The target is a zinc finger CGNR domain-containing protein from Stappiaceae.

Target sequence: MWAEENFIAGHPALDFLNTVSDVGKSRAENRLQSPADLAAWIAACGAANRFPVDRSPTGKDVQDVVRFREATYEALCARLGSTEKSVSAYKALEAYLRTALLRASLDLAETPAVWTVSQDARFCFTDSFVLLVHDLLQSPELHRLRQCERCTWFFLNTGRGRGRRWCNMATCGNRAKVEAHRQRSRQSLNDQ

Starting binder sequence: NFKFDLIYPVYQIYRAIMAPLNRQARRLERSGKDPRLYDRVRSIMRSVKRIYNRIKAFLRRMR

The predicted pose of the binder on its target:
């Protein structure tokens, strides 16, 4: 189900935000539909050690995780100026962070010290994603956050020159090149 | 995809090792009776996490 091109954003929190179709500006085509989809994503994401190990996700976990994903998406769109800055979007994300940290325990035996999620808790999968997003928000890499010019996906800009414009050259990059070629052809015909 | 064909089995092995260790750690924490064993179990869990992370890093380098 998941492939290498699903994990190209530069941070697993952004790969999580990109669990929707990369076609157009819609978030309607959700790819986290089942507990199996979520479990497979966790296995592939590169941060699986940050998730519960003695519990499998349920359908309610998936619903809660997707709701959090979209709340985070709205807040990051507002941060990037893609939508009007919204106190309510920022407050919704902050509420998730406060709630997850309230339920978490600080493990001082780790270096760096980490917040750990109780595997007994009803919201342990959602809280794991919230803490993963927290990691991104605390990182200086956040200044490199960009959104694809063609779809809704986010990524960390690591390119040189004008910087990275697309989530992936093999998909949105190619789609943009094909559309630009077609537009030039239409303009040539119209200018005749 | 070769690397994703291996990632899921490796993750399942990781869970199979970690789940009983985590349950043991929770029992020891609740009882409070053997803090040295608790610390040993937690140390083993950290080592398993490190090994798993090394395997993931290796698999990510494969094309």
């Amino acid at each position: 189900m998941w492939a290498e091109e699903n994990f190209i954003a530069g941070h697993p929190a952004l790969d999580f935000l990109n669990t929707v179709s990369d076609v157009g500006k819609s978030r309607a085509e959700n790819r986290l539909q089942s507990p199996a989809d979520l479990a497979a994503w966790i296995a592939a994401c590169g941060a699986a050690n940050r998730f519960p190990v003695d519990r499998s996700p349920t359908g309610k976990d998936v619903q809660d995780v997707v709701r959090f994903r979209e709340a985070t998406y709205e807040a990051l769109c507002a941060r990037l100026g893609s939508t009007e800055k919204s106190v309510s979007a920022y407050k919704a994300l902050e509420a998730y962070l406060r709630t997850a940290l309230l339920r978490a325990s600080l493990d001082l035996a780790e270096t760096p010290a980490v917040w750990t999620v109780s595997q007994d808790a009803r919201f342990c999968f959602t809280d794991s994603f919230v803490l993963l997003v927290h990691d991104l928000l605390q990182s200086p890499e956040l200044h490199r956050l960009r959104q694809c010019e063609r779809c809704t996906w986010f990524f960390l800009n690591t390119g040189r020159g004008r910087g990275r414009r697309w989530c992936n050259m093999a998909t949105c990059g190619n789609r943009a090149k094909v559309e630009a070629h077609r537009q030039r052809s239409r303009q040539s015909l119209n200018d005749q | 995809n070769f690397k994703f064909d291996l990632i899921y089995p490796v993750y399942q092995i990781y869970r199979a090792i970690m789940a009983p260790l985590n349950r043991q750690a929770r029992r020891l924490e609740r009882s409070g009776k053997d803090p040295r064993l608790y610390d040993r179990v937690r140390s083993i869990m950290r080592s398993v996490k490190r090994i798993y992370n090394r395997i993931k890093a290796f698999l990510r380098r494969m094309r």

Every structure and binding outcome described here is predicted by computation, and none has been measured.

## Round 1: R42D

Arg42, in the binder's second helix, forms a salt bridge with target Asp107. Replacing it with aspartate reduces predicted binding, so the starting design remains the baseline. The variant cannot be placed reliably on the target, probably because an attractive charge pair has become a repulsive one.

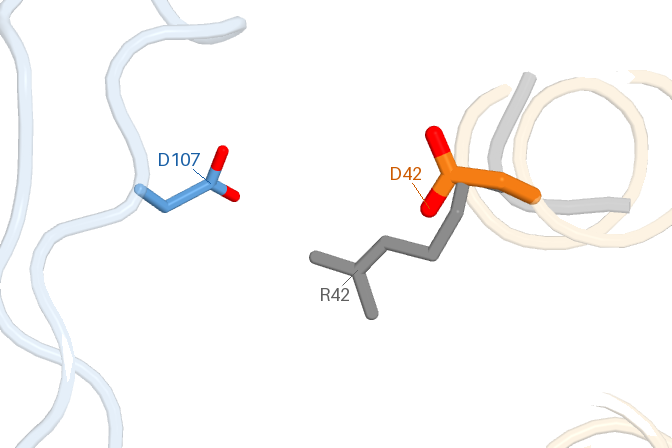
R42D beside target Asp107, with the old side chain in gray, the new one in orange and target residues in blue. Each close-up shows one of several predicted models, with close polar atoms joined by dashes; the discussion ignores those that don't recur across predictions.

## Round 2: Y11R/R26Q

Both edits fall in the binder's first helix, where Tyr11 rests on target Ile42, Ala43 and Ala48, and Arg26 pairs with target Asp54 and Asp120. The variant ranks lower and is set aside. Its position on the target is uncertain. A charge on a nonpolar patch could be responsible, as could the loss of the salt bridges, and this round cannot separate them.

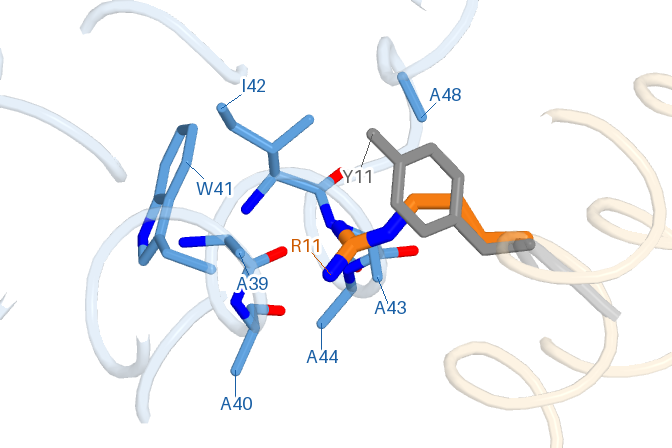
Y11R, overlaid on the earlier design's pose, near target residues including Ile42, Ala43 and Ala48.

## Round 3: A19P

Binder Ala19, in the first helix, lies against target Asp54. With proline here, predicted binding is essentially unchanged, and the baseline stands. Pro19 touches target Val53 as well as Asp54, while binder Arg26 loses its salt bridge to Asp120. The added packing may offset that loss and the strain proline usually brings to a helix.

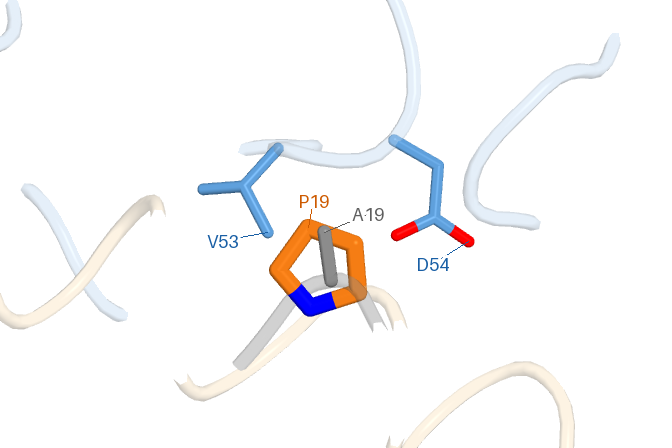
A19P with target Val53 and Asp54.

## Round 4: K3H

Near the binder's N-terminus, Lys3 makes a salt bridge with target Glu4. The histidine variant ranks about level with the baseline and is not kept. His3 finds no lasting partner, although binder Arg46 gains a salt bridge to target Glu110. The original charge pair seems dispensable, as exposed ones often are.

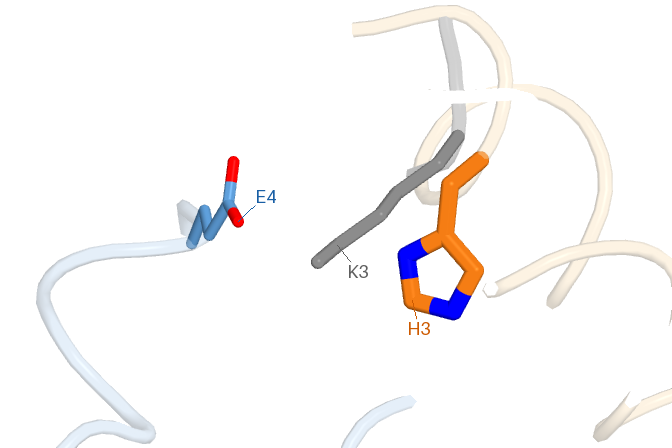
K3H with target Glu4.

## Round 5: Y8G

This edit removes the side chain of binder Tyr8, which covers target Ala40 and Ala43. The calculation shows no clear preference, so tyrosine stays. Gly8 only grazes Ala43, while new polar contacts link binder Asn1 to target Glu4 and binder Arg46 to target Glu110. These may compensate, or the ring may simply contribute little.

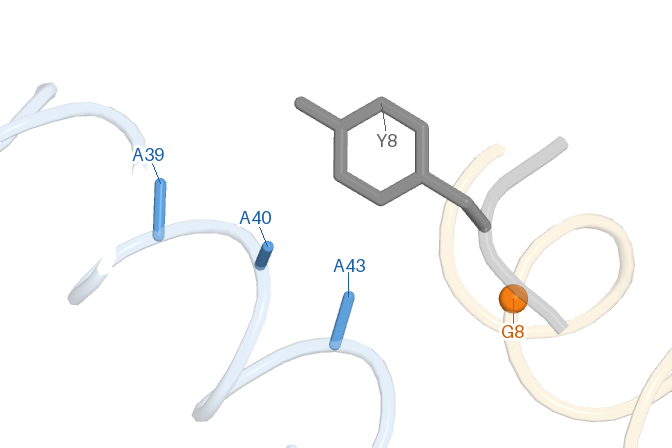
Y8G with target Ala39, Ala40 and Ala43.

## Round 6: N22Y/K49R

Binder Asn22, in the first helix, hydrogen-bonds to target Asp54, and binder Lys49, in the second, just brushes target Asn49. Together the edits improve predicted binding, and the variant becomes the baseline.

Tyr22 lies against target Asp54 and Gln119 and hydrogen-bonds to the Gln119 backbone. Arg49 rests on target Asn49 and pairs with Glu110. Binder Arg23 and Arg30 also gain salt bridges, to target Asp54 and Asp120 respectively. Greater reach and a better match to this acidic surface plausibly help, but neither edit can be credited alone.

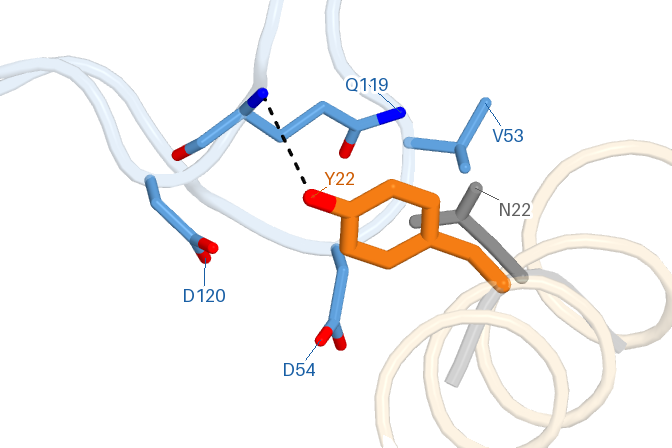
N22Y with target Val53, Asp54, Gln119 and Asp120.

## Round 7: F4Y

Binder Phe4 nestles among target Ala3, Glu4, Phe7 and Ala44. Adding a hydroxyl to its ring is predicted to strengthen binding, and the edit is carried forward. Tyr4 keeps the same neighbors and shows no new bond, so the contacts do not explain the gain. Tyrosine may suit a site that is partly nonpolar and partly charged.

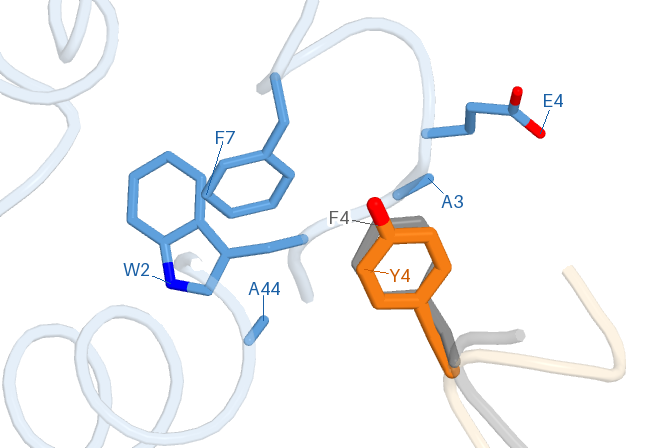
F4Y with target Trp2, Ala3, Glu4, Phe7 and Ala44.

## Round 8: P9A

Pro9 sits in the binder's first helix and has no persistent contact with the target. Alanine is favored by the calculation and joins the baseline. It makes no lasting contact either, but binder Lys56 shifts its hydrogen bonding from the backbone of target Gly46 to that of Ala43 and Cys45. The effect is probably indirect: alanine restores the backbone NH that proline lacks, which may steady the helix.

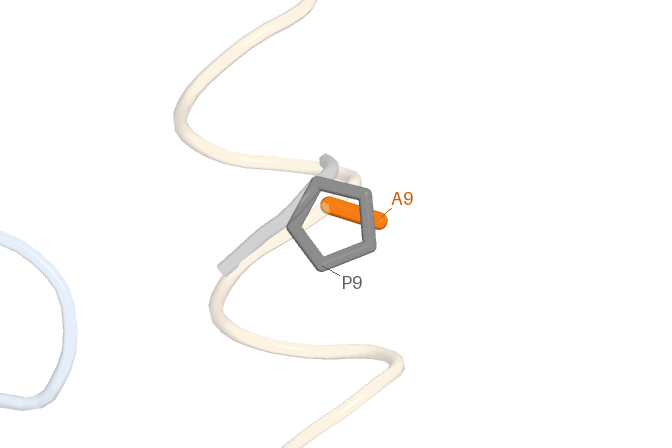
P9A, with no target residue close enough to be drawn.

## Round 9: R26Q/R50W

Binder Arg26 now forms a salt bridge with target Asp120, while Arg50, in the second helix, only skims target Glu110. Changing both leaves predicted binding about the same, and neither edit is kept. Gln26 hydrogen-bonds to Asp120, and Trp50 gains no stable contact. A neutral donor appears adequate at position 26, which points to Y11R as the likelier cause in round 2, although the baseline has since changed.

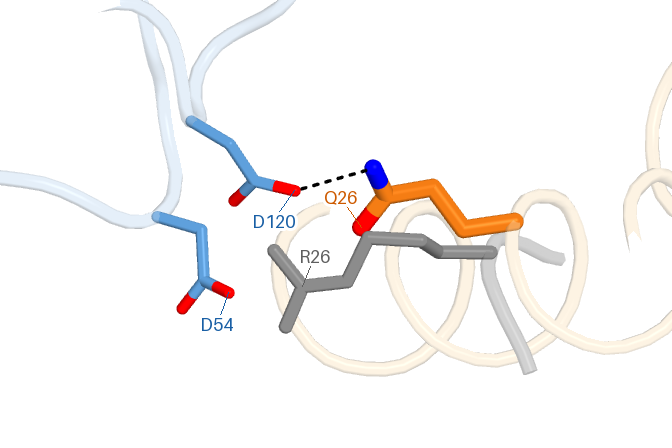
R26Q with target Asp54 and Asp120.

## Round 10: Y11V

In the current baseline, binder Tyr11 lies over target Ala43 and Ala48. Valine is predicted to weaken binding and is discarded. It touches the same alanines, but binder Tyr52 loses contact with Ala48, and binder Lys56 returns to target Gly46. Taken with round 2, this suggests that the patch suits a large aromatic ring. A short, branched side chain covers less surface and is also a poor helix former.

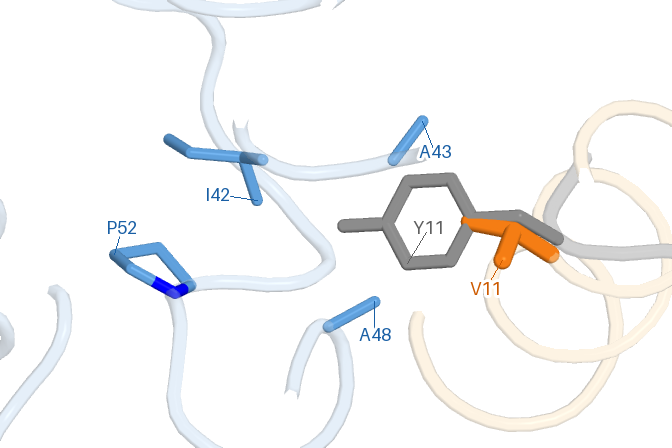
Y11V with target Ile42, Ala43, Ala48 and Pro52.

## Round 11: R15K

Binder Arg15 leans on target Val53 and hydrogen-bonds to its backbone. Lysine ranks much the same, leaving arginine in place. Lys15 keeps the packing without the hydrogen bond, so a long, positively charged side chain may be all this loop needs.

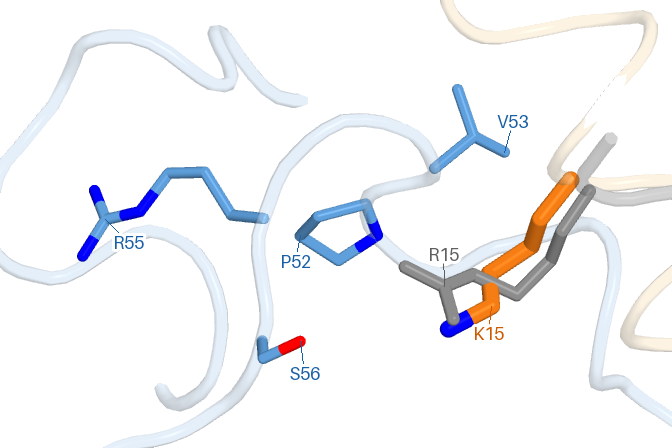
R15K with target Pro52, Val53, Arg55 and Ser56.

## Round 12: R30I

Binder Arg30, late in the first helix, makes only glancing contact with target Asp120 in this baseline. Isoleucine brings no appreciable change in predicted binding and is not adopted. It has no regular partner on the target, consistent with a position at the rim of the interface.

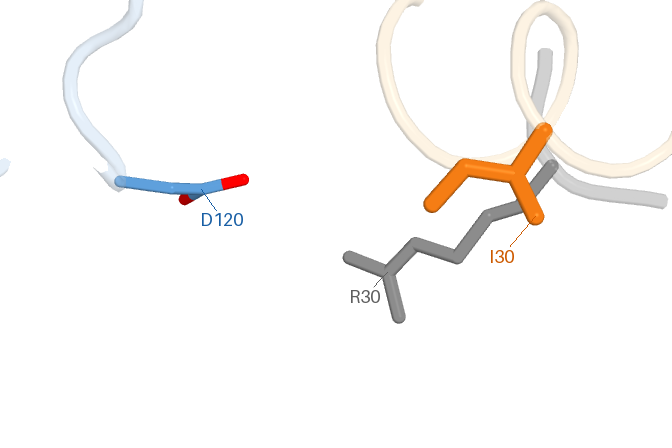
R30I with target Asp120.

## Round 13: Y4D/R15N

These edits replace binder Tyr4, which sits among target Ala3, Glu4, Phe7 and Ala44, and binder Arg15, which grips target Val53. Predicted binding is sharply reduced, and the baseline is retained. No dependable bound arrangement emerges. Aspartate would remove aromatic packing and put a negative charge near Glu4, while asparagine may be too short to reach the Val53 loop. Either or both could account for the drop.

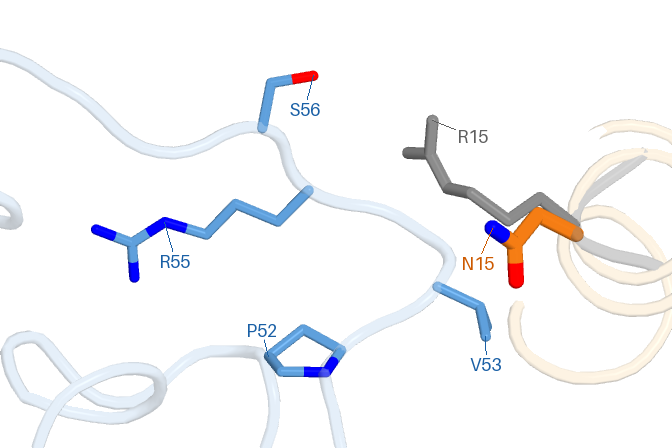
R15N, overlaid on the earlier design's pose, with target Pro52, Val53, Arg55 and Ser56.

## Round 14: K56H

Binder Lys56, in the second helix, donates hydrogen bonds to the backbone of target Ala43 and Cys45. The histidine variant ranks higher and becomes the baseline. His56 settles against target Ala44 and Gly46, whose small size may let a flat ring approach closely. The first helix gains contacts too: binder Tyr4 and Arg15 hydrogen-bond to target Glu4 and Ser56 respectively, and Tyr8 reaches target Ala39. The benefit may therefore come from better seating overall.

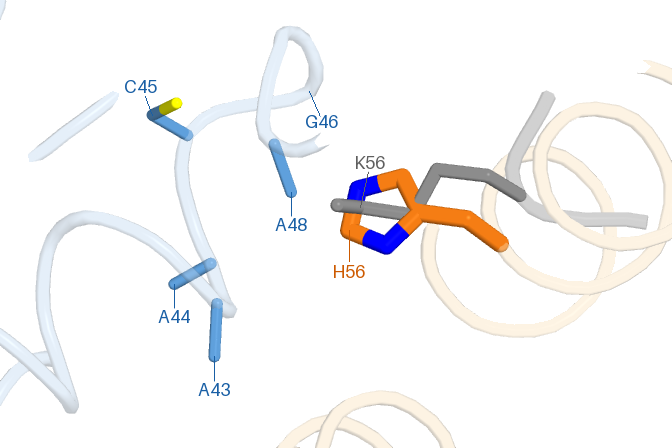
K56H with target Ala43, Ala44, Cys45, Gly46 and Ala48.

## Round 15: R30M

In the updated baseline, binder Arg30 forms a salt bridge with target Asp120. Predicted binding is about unchanged with methionine, so arginine remains. Met30 does not engage the target consistently. As with isoleucine, losing the charge here appears to cost little.

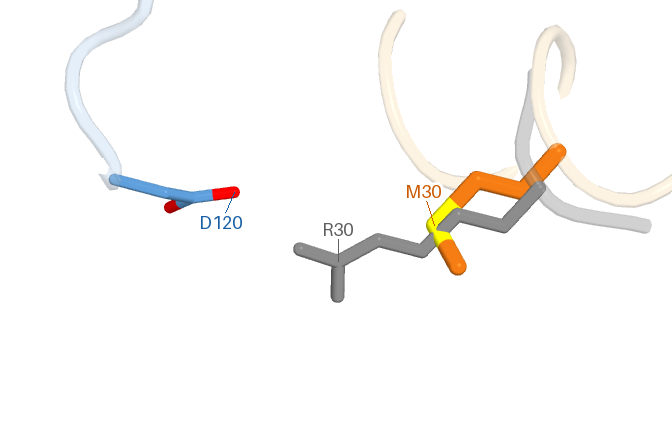
R30M with target Asp120.

## What the predictions favor

The best design is the round 14 baseline, carrying F4Y/P9A/N22Y/K49R/K56H. It ranks far above the starting design, and its interface is predicted with confidence.

Final binder sequence: NFKYDLIYAVYQIYRAIMAPLYRQARRLERSGKDPRLYDRVRSIMRSVRRIYNRIHAFLRRMR

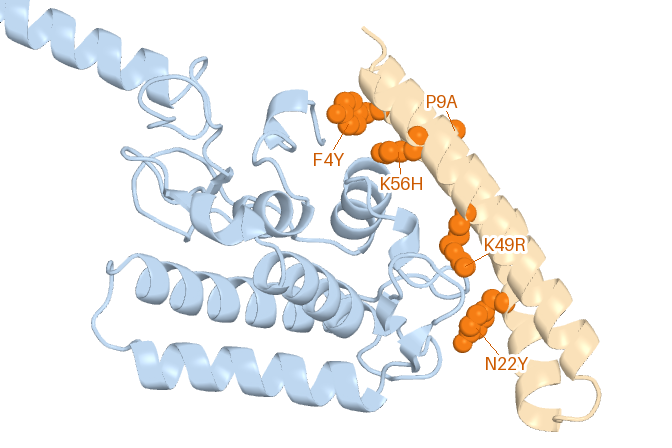
The final complex, with the target in pale blue, the binder in pale orange and the side chains that differ from the start as orange spheres.

The predictions favor rings against the target's alanine-rich helix: tyrosine at binder position 4 beside target Phe7 and Ala44, tyrosine at 11 over Ala43 and Ala48, and histidine at 56 against Ala44 and Gly46. Alanine is preferred to proline at binder position 9, probably to support the helix.

Toward the target's acidic residues, they favor arginine at binder position 42, facing Asp107, and the combination of Tyr22 and Arg49, which reaches target Asp54, Gln119 and Glu110. Binder position 15 accepts arginine or lysine against target Val53, while positions 3, 8, 19, 26, 30 and 50 tolerate the edits that ranked level with the baseline.

The changes to avoid are a negative charge at binder position 42, a small side chain such as valine at 11, and the combinations Y11R/R26Q and, above all, Y4D/R15N, both of which put a charge where an aromatic ring is predicted to pack.